Researcher: The target is the BRCT domain of DNA ligase from Mesoplasma florum: NTESTISEKSFVITGTLSESRDYFKDIIELNNGKVIGSVSKKTDYVLAGENAGSKLTKAEELNVKVINEEEFFAILKGE

The starting design is an antibody Fv: VH: QVKLVQSGAEVKKPGASVKVSCKASGYNFTKYNYAWVRQAPGQGLEWIGEINLRRGYKNYAQKFQGRATMTADTSTSTVYMELSSLRSEDTAVYYCARYFKGMNILFVWGQGTTVTVSS VL: DIQMTQSPSSLSASVGDRVTITCQASQDIRINLNWYQQKPGKAPKLLIYYAKILDSGVPSRFSGSGSGTDYTFTISSLQPEDIATYYCQQGKNLPPTFGGGTKVEIK

Predicted structure:
Amino acid sequence: NTESTISEKSFVITGTLSESRDYFKDIIELNNGKVIGSVSKKTDYVLAGENAGSKLTKAEELNVKVINEEEFFAILKGE
Amino acid sequence: QVKLVQSGAEVKKPGASVKVSCKASGYNFTKYNYAWVRQAPGQGLEWIGEINLRRGYKNYAQKFQGRATMTADTSTSTVYMELSSLRSEDTAVYYCARYFKGMNILFVWGQGTTVTVSS
Amino acid sequence: DIQMTQSPSSLSASVGDRVTITCQASQDIRINLNWYQQKPGKAPKLLIYYAKILDSGVPSRFSGSGSGTDYTFTISSLQPEDIATYYCQQGKNLPPTFGGGTKVEIK
């Protein structure tokens, strides 16, 4: 699925989302994205739910784009 | 607003061809993938094929390979589906639909075009 | 091709009832399951994608669940305007395939 808006993009998932982490990981991987465990300057997105912790702080320090669930689906839809 | 508007109803004899049009409006027409789906009277939905304008490819269901031809006209933002060698079992409502970008999810549907094949 | 088996083919329920429709894929489709509503005489309309996500503007009484091969669509409290035929569709493999549909009527 190389046409997807998130193709080859890396994601760190943090905090509590409306569905399990595995659910969002499935969507990301099905769209040729990657889920990684730690934030670096090379990370494309941090997908942050409620009560996000140190990974959100790291994203802010490294100026990595932070998105919520609503923004994630908007990106996927290509809107 | 995203909109797909289809051509009007057609009545055909067996052996003829029909060409249905689907005009897209309100967005960048060439950015997307478009599907054709039909529904015989009282029956379910049957995927015919797709035309991906961004990548320039087409896929047809095996049942329609050789009979269905999909084309597009970028100057009028219109996709077409032509079905040849019509039979009575081709009587159906024919829908065009646009996928979400990069996903196999049919987001926007045209109003449908009734094609009746009778002798 | 991935076959989609949808149950029941029809049902009749009262306003306010909980309605449940199931869809089974012939192989694992990894949440690539969409639900559409088709009212009489109208084109289908997307309700749910990726098994669980409501499209914009879809009322919250509609929901979806499932994974792997087994998926469920639920209307928590049936309303008169929900009279329609509902279809599941897998998006995992070409060709995309639909379930046979479930016609929902009011008693």

How does it sit on the target?

Modeller: All structures and outcomes here come from prediction, with nothing measured experimentally. Numbering runs sequentially along each chain, and I mark binder residues as heavy or light.

The light chain covers a helical surface, with light Ile31, Tyr49, Tyr50 and Ile53 lying against a patch formed by target Tyr23, Ile27, Leu30 and Phe73. Around it, light Arg30, Lys52 and Asp55 form salt bridges with target Asp26, Glu19 and Lys77, respectively. The heavy chain holds both ends of the domain: heavy Asn52 and Arg55 engage target Glu3, while heavy Met103 and Phe100 rest against target Leu76 and Lys77.

Researcher: What happens with heavy R55H + heavy G102M + light R30Y?

Modeller: That variant underperforms the starting design in silico. Replacing the arginines removes the salt bridges to target Glu3 and Asp26. Heavy Met102 reaches target Leu76 but lacks the glycine's backbone hydrogen bond to target Asn1. Lost charge pairing is a plausible cause, though the three changes cannot be separated here.

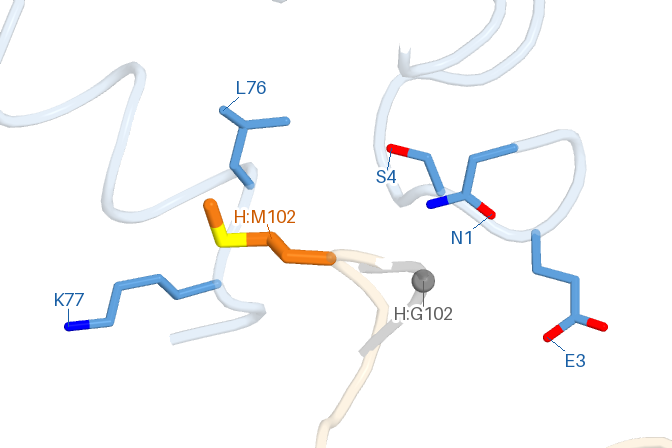
Heavy G102M beside target Asn1, Glu3, Ser4, Leu76 and Lys77, with the old residue gray, the new one orange and target residues blue. In every panel, a dashed line is a polar contact in that particular model; the description keeps to bonds found in a majority of the models.

Researcher: And heavy Y57W, in CDR-H2?

Modeller: It is predicted to be neutral. The tyrosine only grazes target Glu3, and the larger tryptophan finds no lasting partner. Heavy Asn52 loses its hydrogen bond to that glutamate without evident cost.

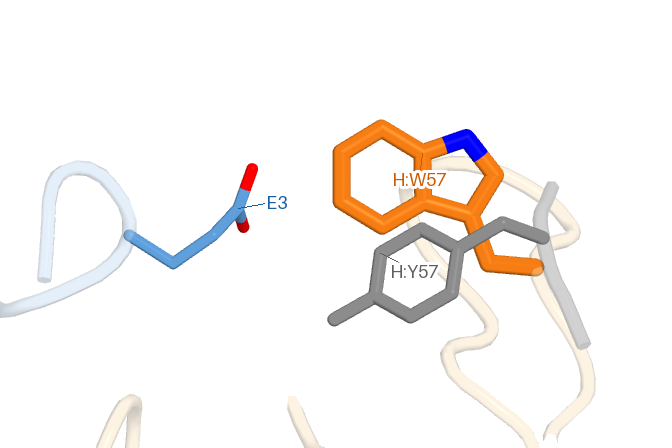
Heavy Y57W with target Glu3.

Researcher: How does light I31F fare in CDR-L1?

Modeller: It comes out behind in the prediction. Isoleucine nestles against target Tyr23 and Leu30, whereas phenylalanine keeps Tyr23 and exchanges Leu30 for Asp26. A large nonpolar ring may be a poor neighbour for a carboxylate, to which it can offer no hydrogen bond.

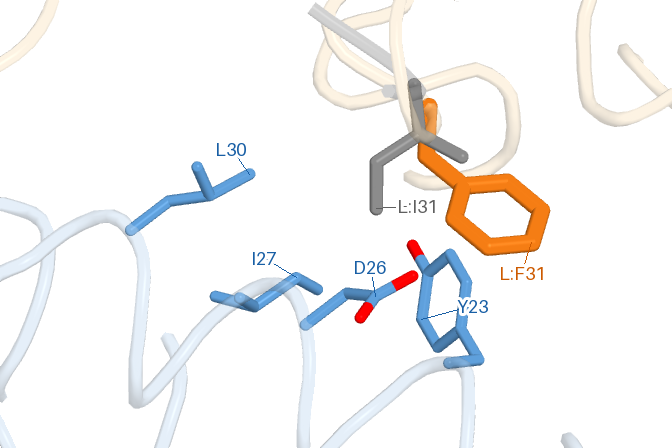
Light I31F among target Tyr23, Asp26, Ile27 and Leu30.

Researcher: What about heavy R55Y, in CDR-H2?

Modeller: It is expected to hurt badly. Tyrosine still lies against target Glu3 but cannot reproduce arginine's salt bridge, and light Arg30 also slips off target Leu30. This suggests that the positive charge matters more than simply covering the glutamate.

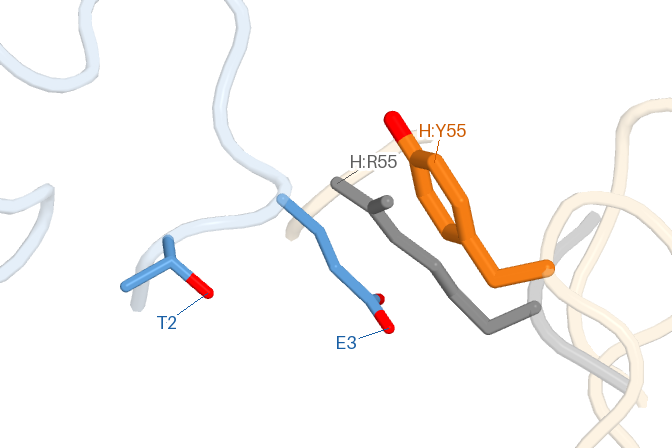
Heavy R55Y next to target Thr2 and Glu3.

Researcher: And heavy N52H, in the same loop?

Modeller: The prediction puts it level with the starting design. Asparagine's hydrogen bond to target Glu3 gives way to a glancing histidine contact. New hydrogen bonds from heavy Asn33 to target Glu3 and from heavy Arg55 to target Thr2 may compensate.

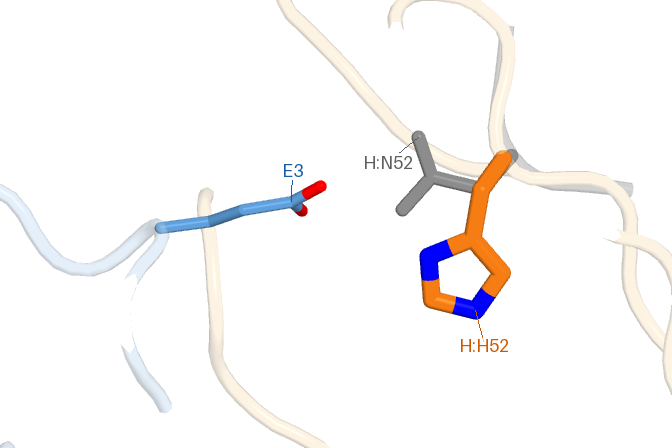
Heavy N52H beside target Glu3.

Researcher: What comes of light K52Y, in CDR-L2?

Modeller: It underperforms the starting design in silico by a wide margin. Tyrosine stays in contact with target Glu19 and Tyr23, but lysine's salt bridge to the glutamate is gone. Farther away, heavy Arg55 loses its salt bridge to target Glu3 and light Arg30 leaves target Leu30. The charge at light 52 probably matters, though those other losses may add to the cost.

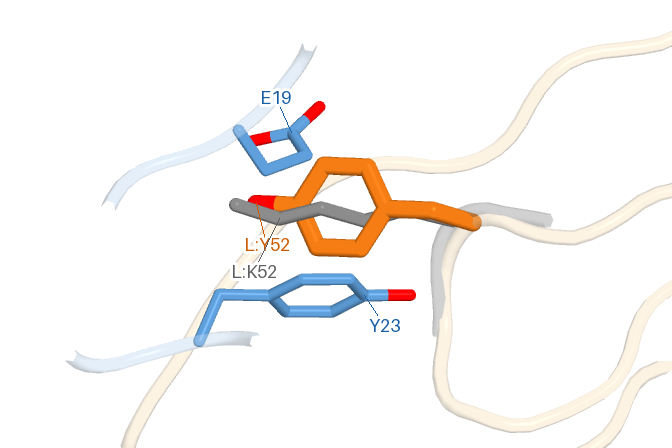
Light K52Y with target Glu19 and Tyr23.

Researcher: What does heavy Y57F do?

Modeller: It makes no appreciable difference in silico, so the starting design still stands. With or without its hydroxyl, the ring merely brushes target Glu3, and that group seems to contribute little.

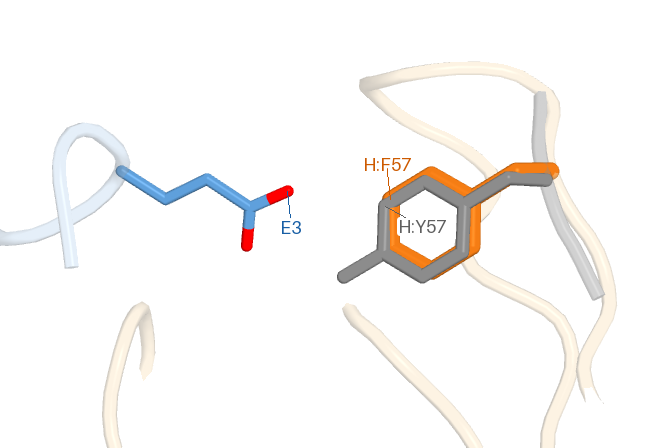
Heavy Y57F alongside target Glu3.

Researcher: How about light I53T, in CDR-L2?

Modeller: It outperforms the starting design in silico. Isoleucine offers only nonpolar contact to target Tyr23 and Phe73. Threonine stays against Phe73 and hydrogen bonds to Tyr23 through both side chain and backbone. Having a methyl and a hydroxyl probably suits this partly polar aromatic site. This variant becomes the working design.

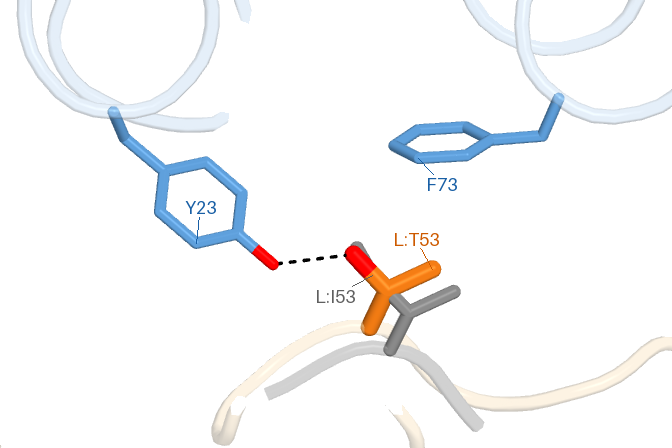
Light I53T beside target Tyr23 and Phe73.

Researcher: What of its neighbour, light K52R?

Modeller: That is predicted to be neutral, so lysine stays. Both residues form a salt bridge with target Glu19 and lean on target Tyr23. Arginine adds some close contact with the glutamate, but either long, positive side chain appears sufficient.

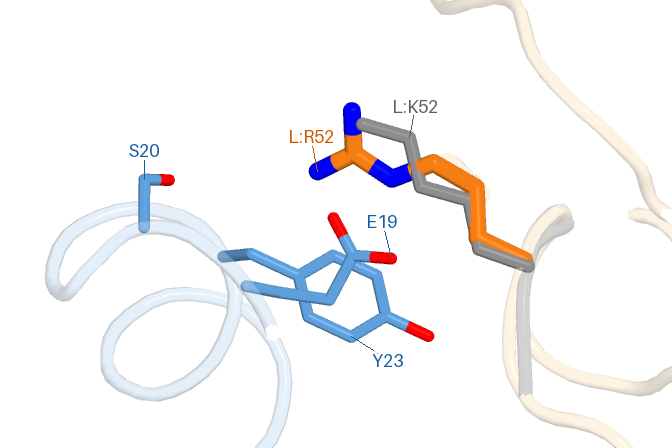
Light K52R near target Glu19, Ser20 and Tyr23.

Researcher: How does heavy R55Y behave in this working design?

Modeller: It is predicted to be deleterious here too, though less severely. The salt bridge to target Glu3 goes, along with a hydrogen bond to target Thr2. Heavy Tyr57 now hydrogen bonds to the glutamate and heavy Lys101 meets target Gly78, which may cushion the loss without replacing the charge pair.

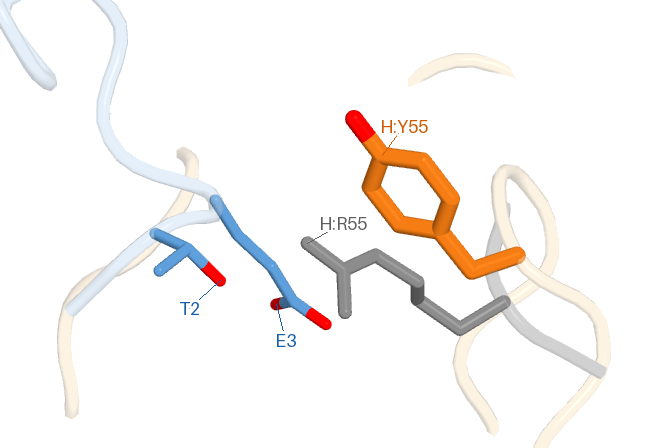
Heavy R55Y with target Thr2 and Glu3.

Researcher: And heavy F100P + heavy M103Q + light T53V?

Modeller: Together they come out even with the working design in the prediction and are not kept. In CDR-H3, proline preserves the contact with target Lys77, and glutamine hydrogen bonds to the backbone of target Leu76. Light Val53 still touches target Phe73 but gives up threonine's bonds to target Tyr23. Hydrogen bonds to target Asn1 and Lys77 also disappear elsewhere, so gains and losses may cancel.

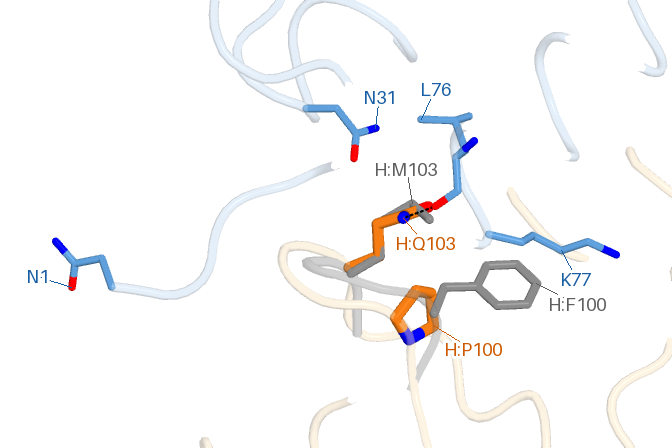
Heavy M103Q and heavy F100P with target Asn1, Asn31, Leu76 and Lys77.

Researcher: What follows from light R30S + light N32M + light K52P?

Modeller: The variant falls far behind in the prediction. Serine forfeits arginine's salt bridges, which in the working design reach target Asp26 and Glu29, and proline forfeits the one to target Glu19. Methionine gains closer contact with target Leu30, while light Thr53 loses its backbone bond to target Tyr23. Stripping positive charge from this acidic rim is a likely cause, although proline could also strain the loop.

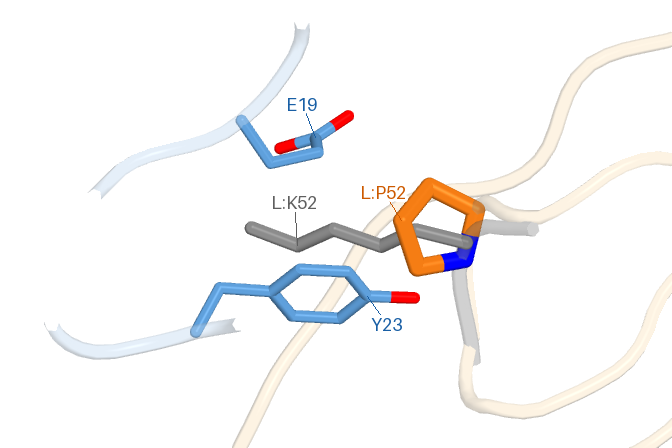
Light K52P beside target Glu19 and Tyr23.

Researcher: What about the framework change light Y49D?

Modeller: It is predicted to be strongly deleterious. Tyrosine lies across target Phe73 and Lys77. Aspartate makes a salt bridge with that lysine but abandons the phenylalanine, and hydrogen bonds from light Ser56 and heavy Gly102 vanish. Those bonds also vanish in the neutral triple variant, so the missing ring is the likelier problem. A new charge pair apparently cannot repay it.

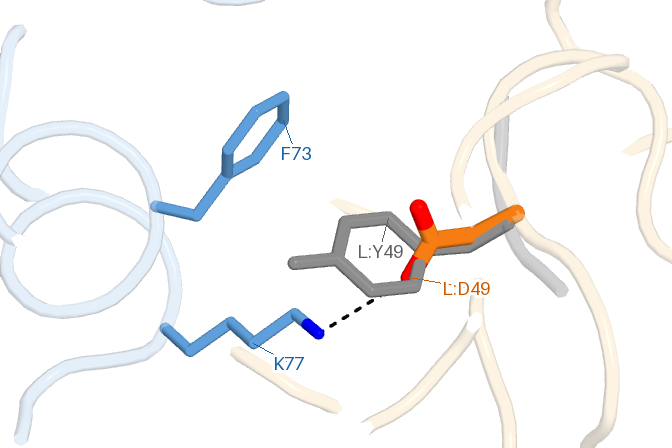
Light Y49D with target Phe73 and Lys77.

Researcher: What does heavy M103Q do alone?

Modeller: It is expected to help, and joins the working design. Methionine touches target Asn31 and Leu76. Glutamine, similar in length, keeps the first contact and uses its amide to hydrogen bond to the leucine's backbone. Heavy Lys101 also gains a main-chain bond with target Lys77, although light Ser56 loses its bond to that residue. A polar tip seems to suit the available backbone here, and the accompanying changes probably mask this benefit in the earlier combination.

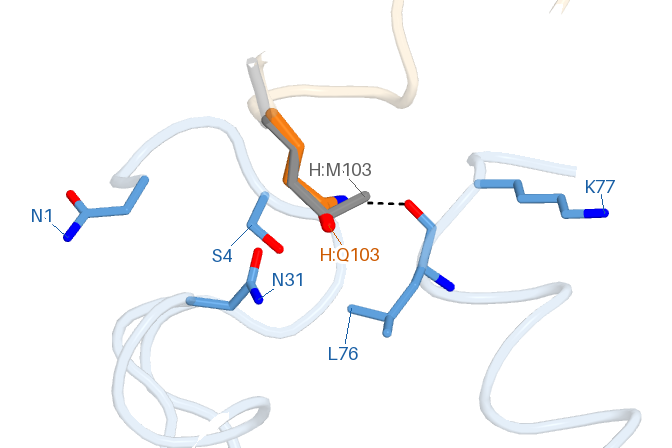
Heavy M103Q among target Asn1, Ser4, Asn31, Leu76 and Lys77.

Researcher: And light I31H?

Modeller: It performs on a par with the working design in silico, so isoleucine remains. Like phenylalanine, histidine keeps target Tyr23 and leaves Leu30, but it hydrogen bonds to target Asp26, which may explain why this ring is tolerated. Elsewhere, heavy Arg98 gains a salt bridge to target Glu79 while some contacts with target Thr5 and Lys77 are lost, so the balance may not be purely local.

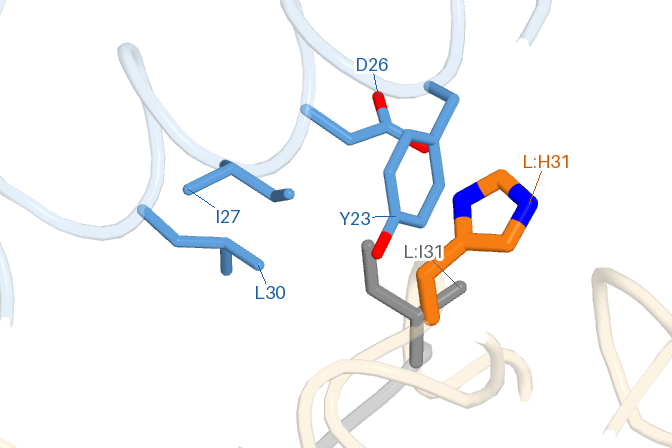
Light I31H with target Tyr23, Asp26, Ile27 and Leu30.

Researcher: How does heavy Y32F + heavy Y57T + light T53R compare?

Modeller: It comes out ahead in the prediction, and all three changes are carried forward. Light Arg53 surrenders threonine's hydrogen bonds to target Tyr23, but stays against Phe73 and reaches target Glu69 and Glu70 with salt bridges. In CDR-H1, heavy Phe32 rests on target Gly78, while heavy Lys31 takes over the tyrosine's hydrogen bond to that backbone. Heavy Thr57 has no stable partner. The new charge pairs are an appealing explanation, but no variant isolates them.

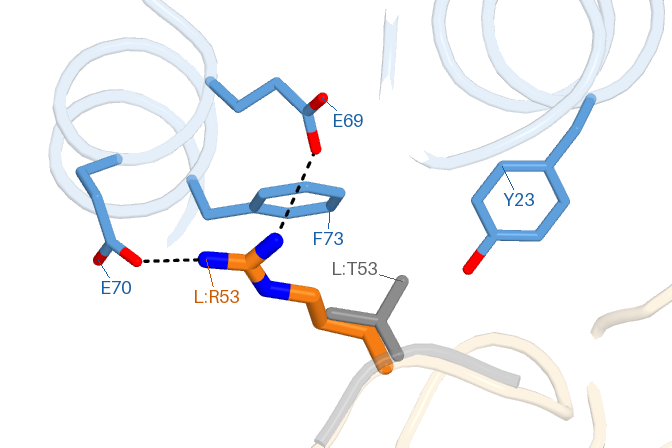
Light T53R among target Tyr23, Glu69, Glu70 and Phe73.

Researcher: What about heavy F107N, in CDR-H3?

Modeller: It is expected neither to help nor to hurt, and is not adopted. Phenylalanine lies against target Glu79, which the smaller asparagine scarcely reaches. A salt bridge from heavy Arg98 to that glutamate and a hydrogen bond from heavy Asn33 to target Glu3 may make up the difference.

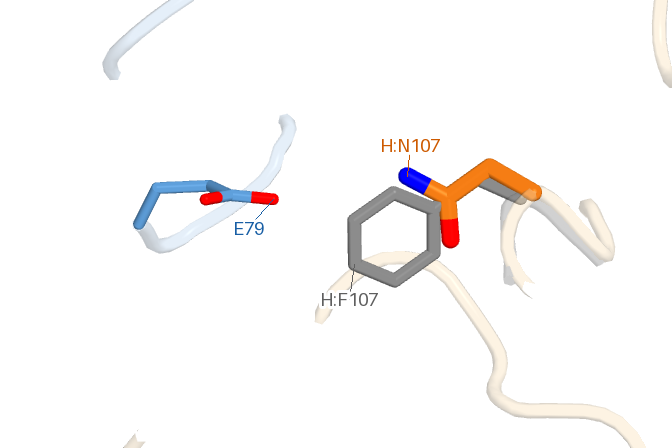
Heavy F107N next to target Glu79.

Researcher: Which design is best overall?

Modeller: The one carrying heavy Y32F + heavy Y57T + heavy M103Q + light I53R. It far outperforms the starting design in silico, and its interface is confidently predicted. Its sequence is: VH: QVKLVQSGAEVKKPGASVKVSCKASGYNFTKFNYAWVRQAPGQGLEWIGEINLRRGTKNYAQKFQGRATMTADTSTSTVYMELSSLRSEDTAVYYCARYFKGQNILFVWGQGTTVTVSS VL: DIQMTQSPSSLSASVGDRVTITCQASQDIRINLNWYQQKPGKAPKLLIYYAKRLDSGVPSRFSGSGSGTDYTFTISSLQPEDIATYYCQQGKNLPPTFGGGTKVEIK

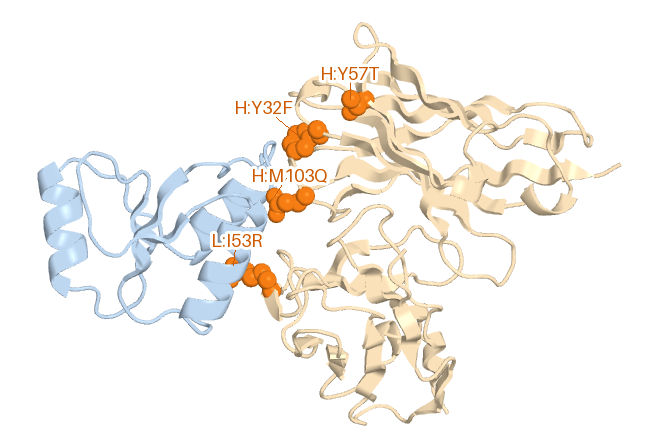
The whole final complex, with the target pale blue, the binder pale orange and side chains that differ from the start as orange spheres.

Researcher: What does this target want from a binder?

Modeller: The predictions favor a covered hydrophobic patch ringed by long, positive side chains. That means arginine at heavy 55 for target Glu3, and lysine or arginine at light 52 for target Glu19. Arginines at light 30, facing target Asp26 and Glu29, and light 53, facing target Glu69 and Glu70, fit the pattern, though their support comes from combined changes.

Over the patch, they favor tyrosine at light 49 against target Phe73 and isoleucine or histidine at light 31 against target Tyr23. Light 53 does best when it adds polar bonds while still touching target Phe73, and glutamine at heavy 103 suits the backbone of target Leu76. Heavy 52, 57 and 107 tolerate the replacements tried.

The predictions argue against trading the binder's positive rim residues for aromatic ones, putting phenylalanine at light 31, or giving up the ring of light Tyr49 for a salt bridge.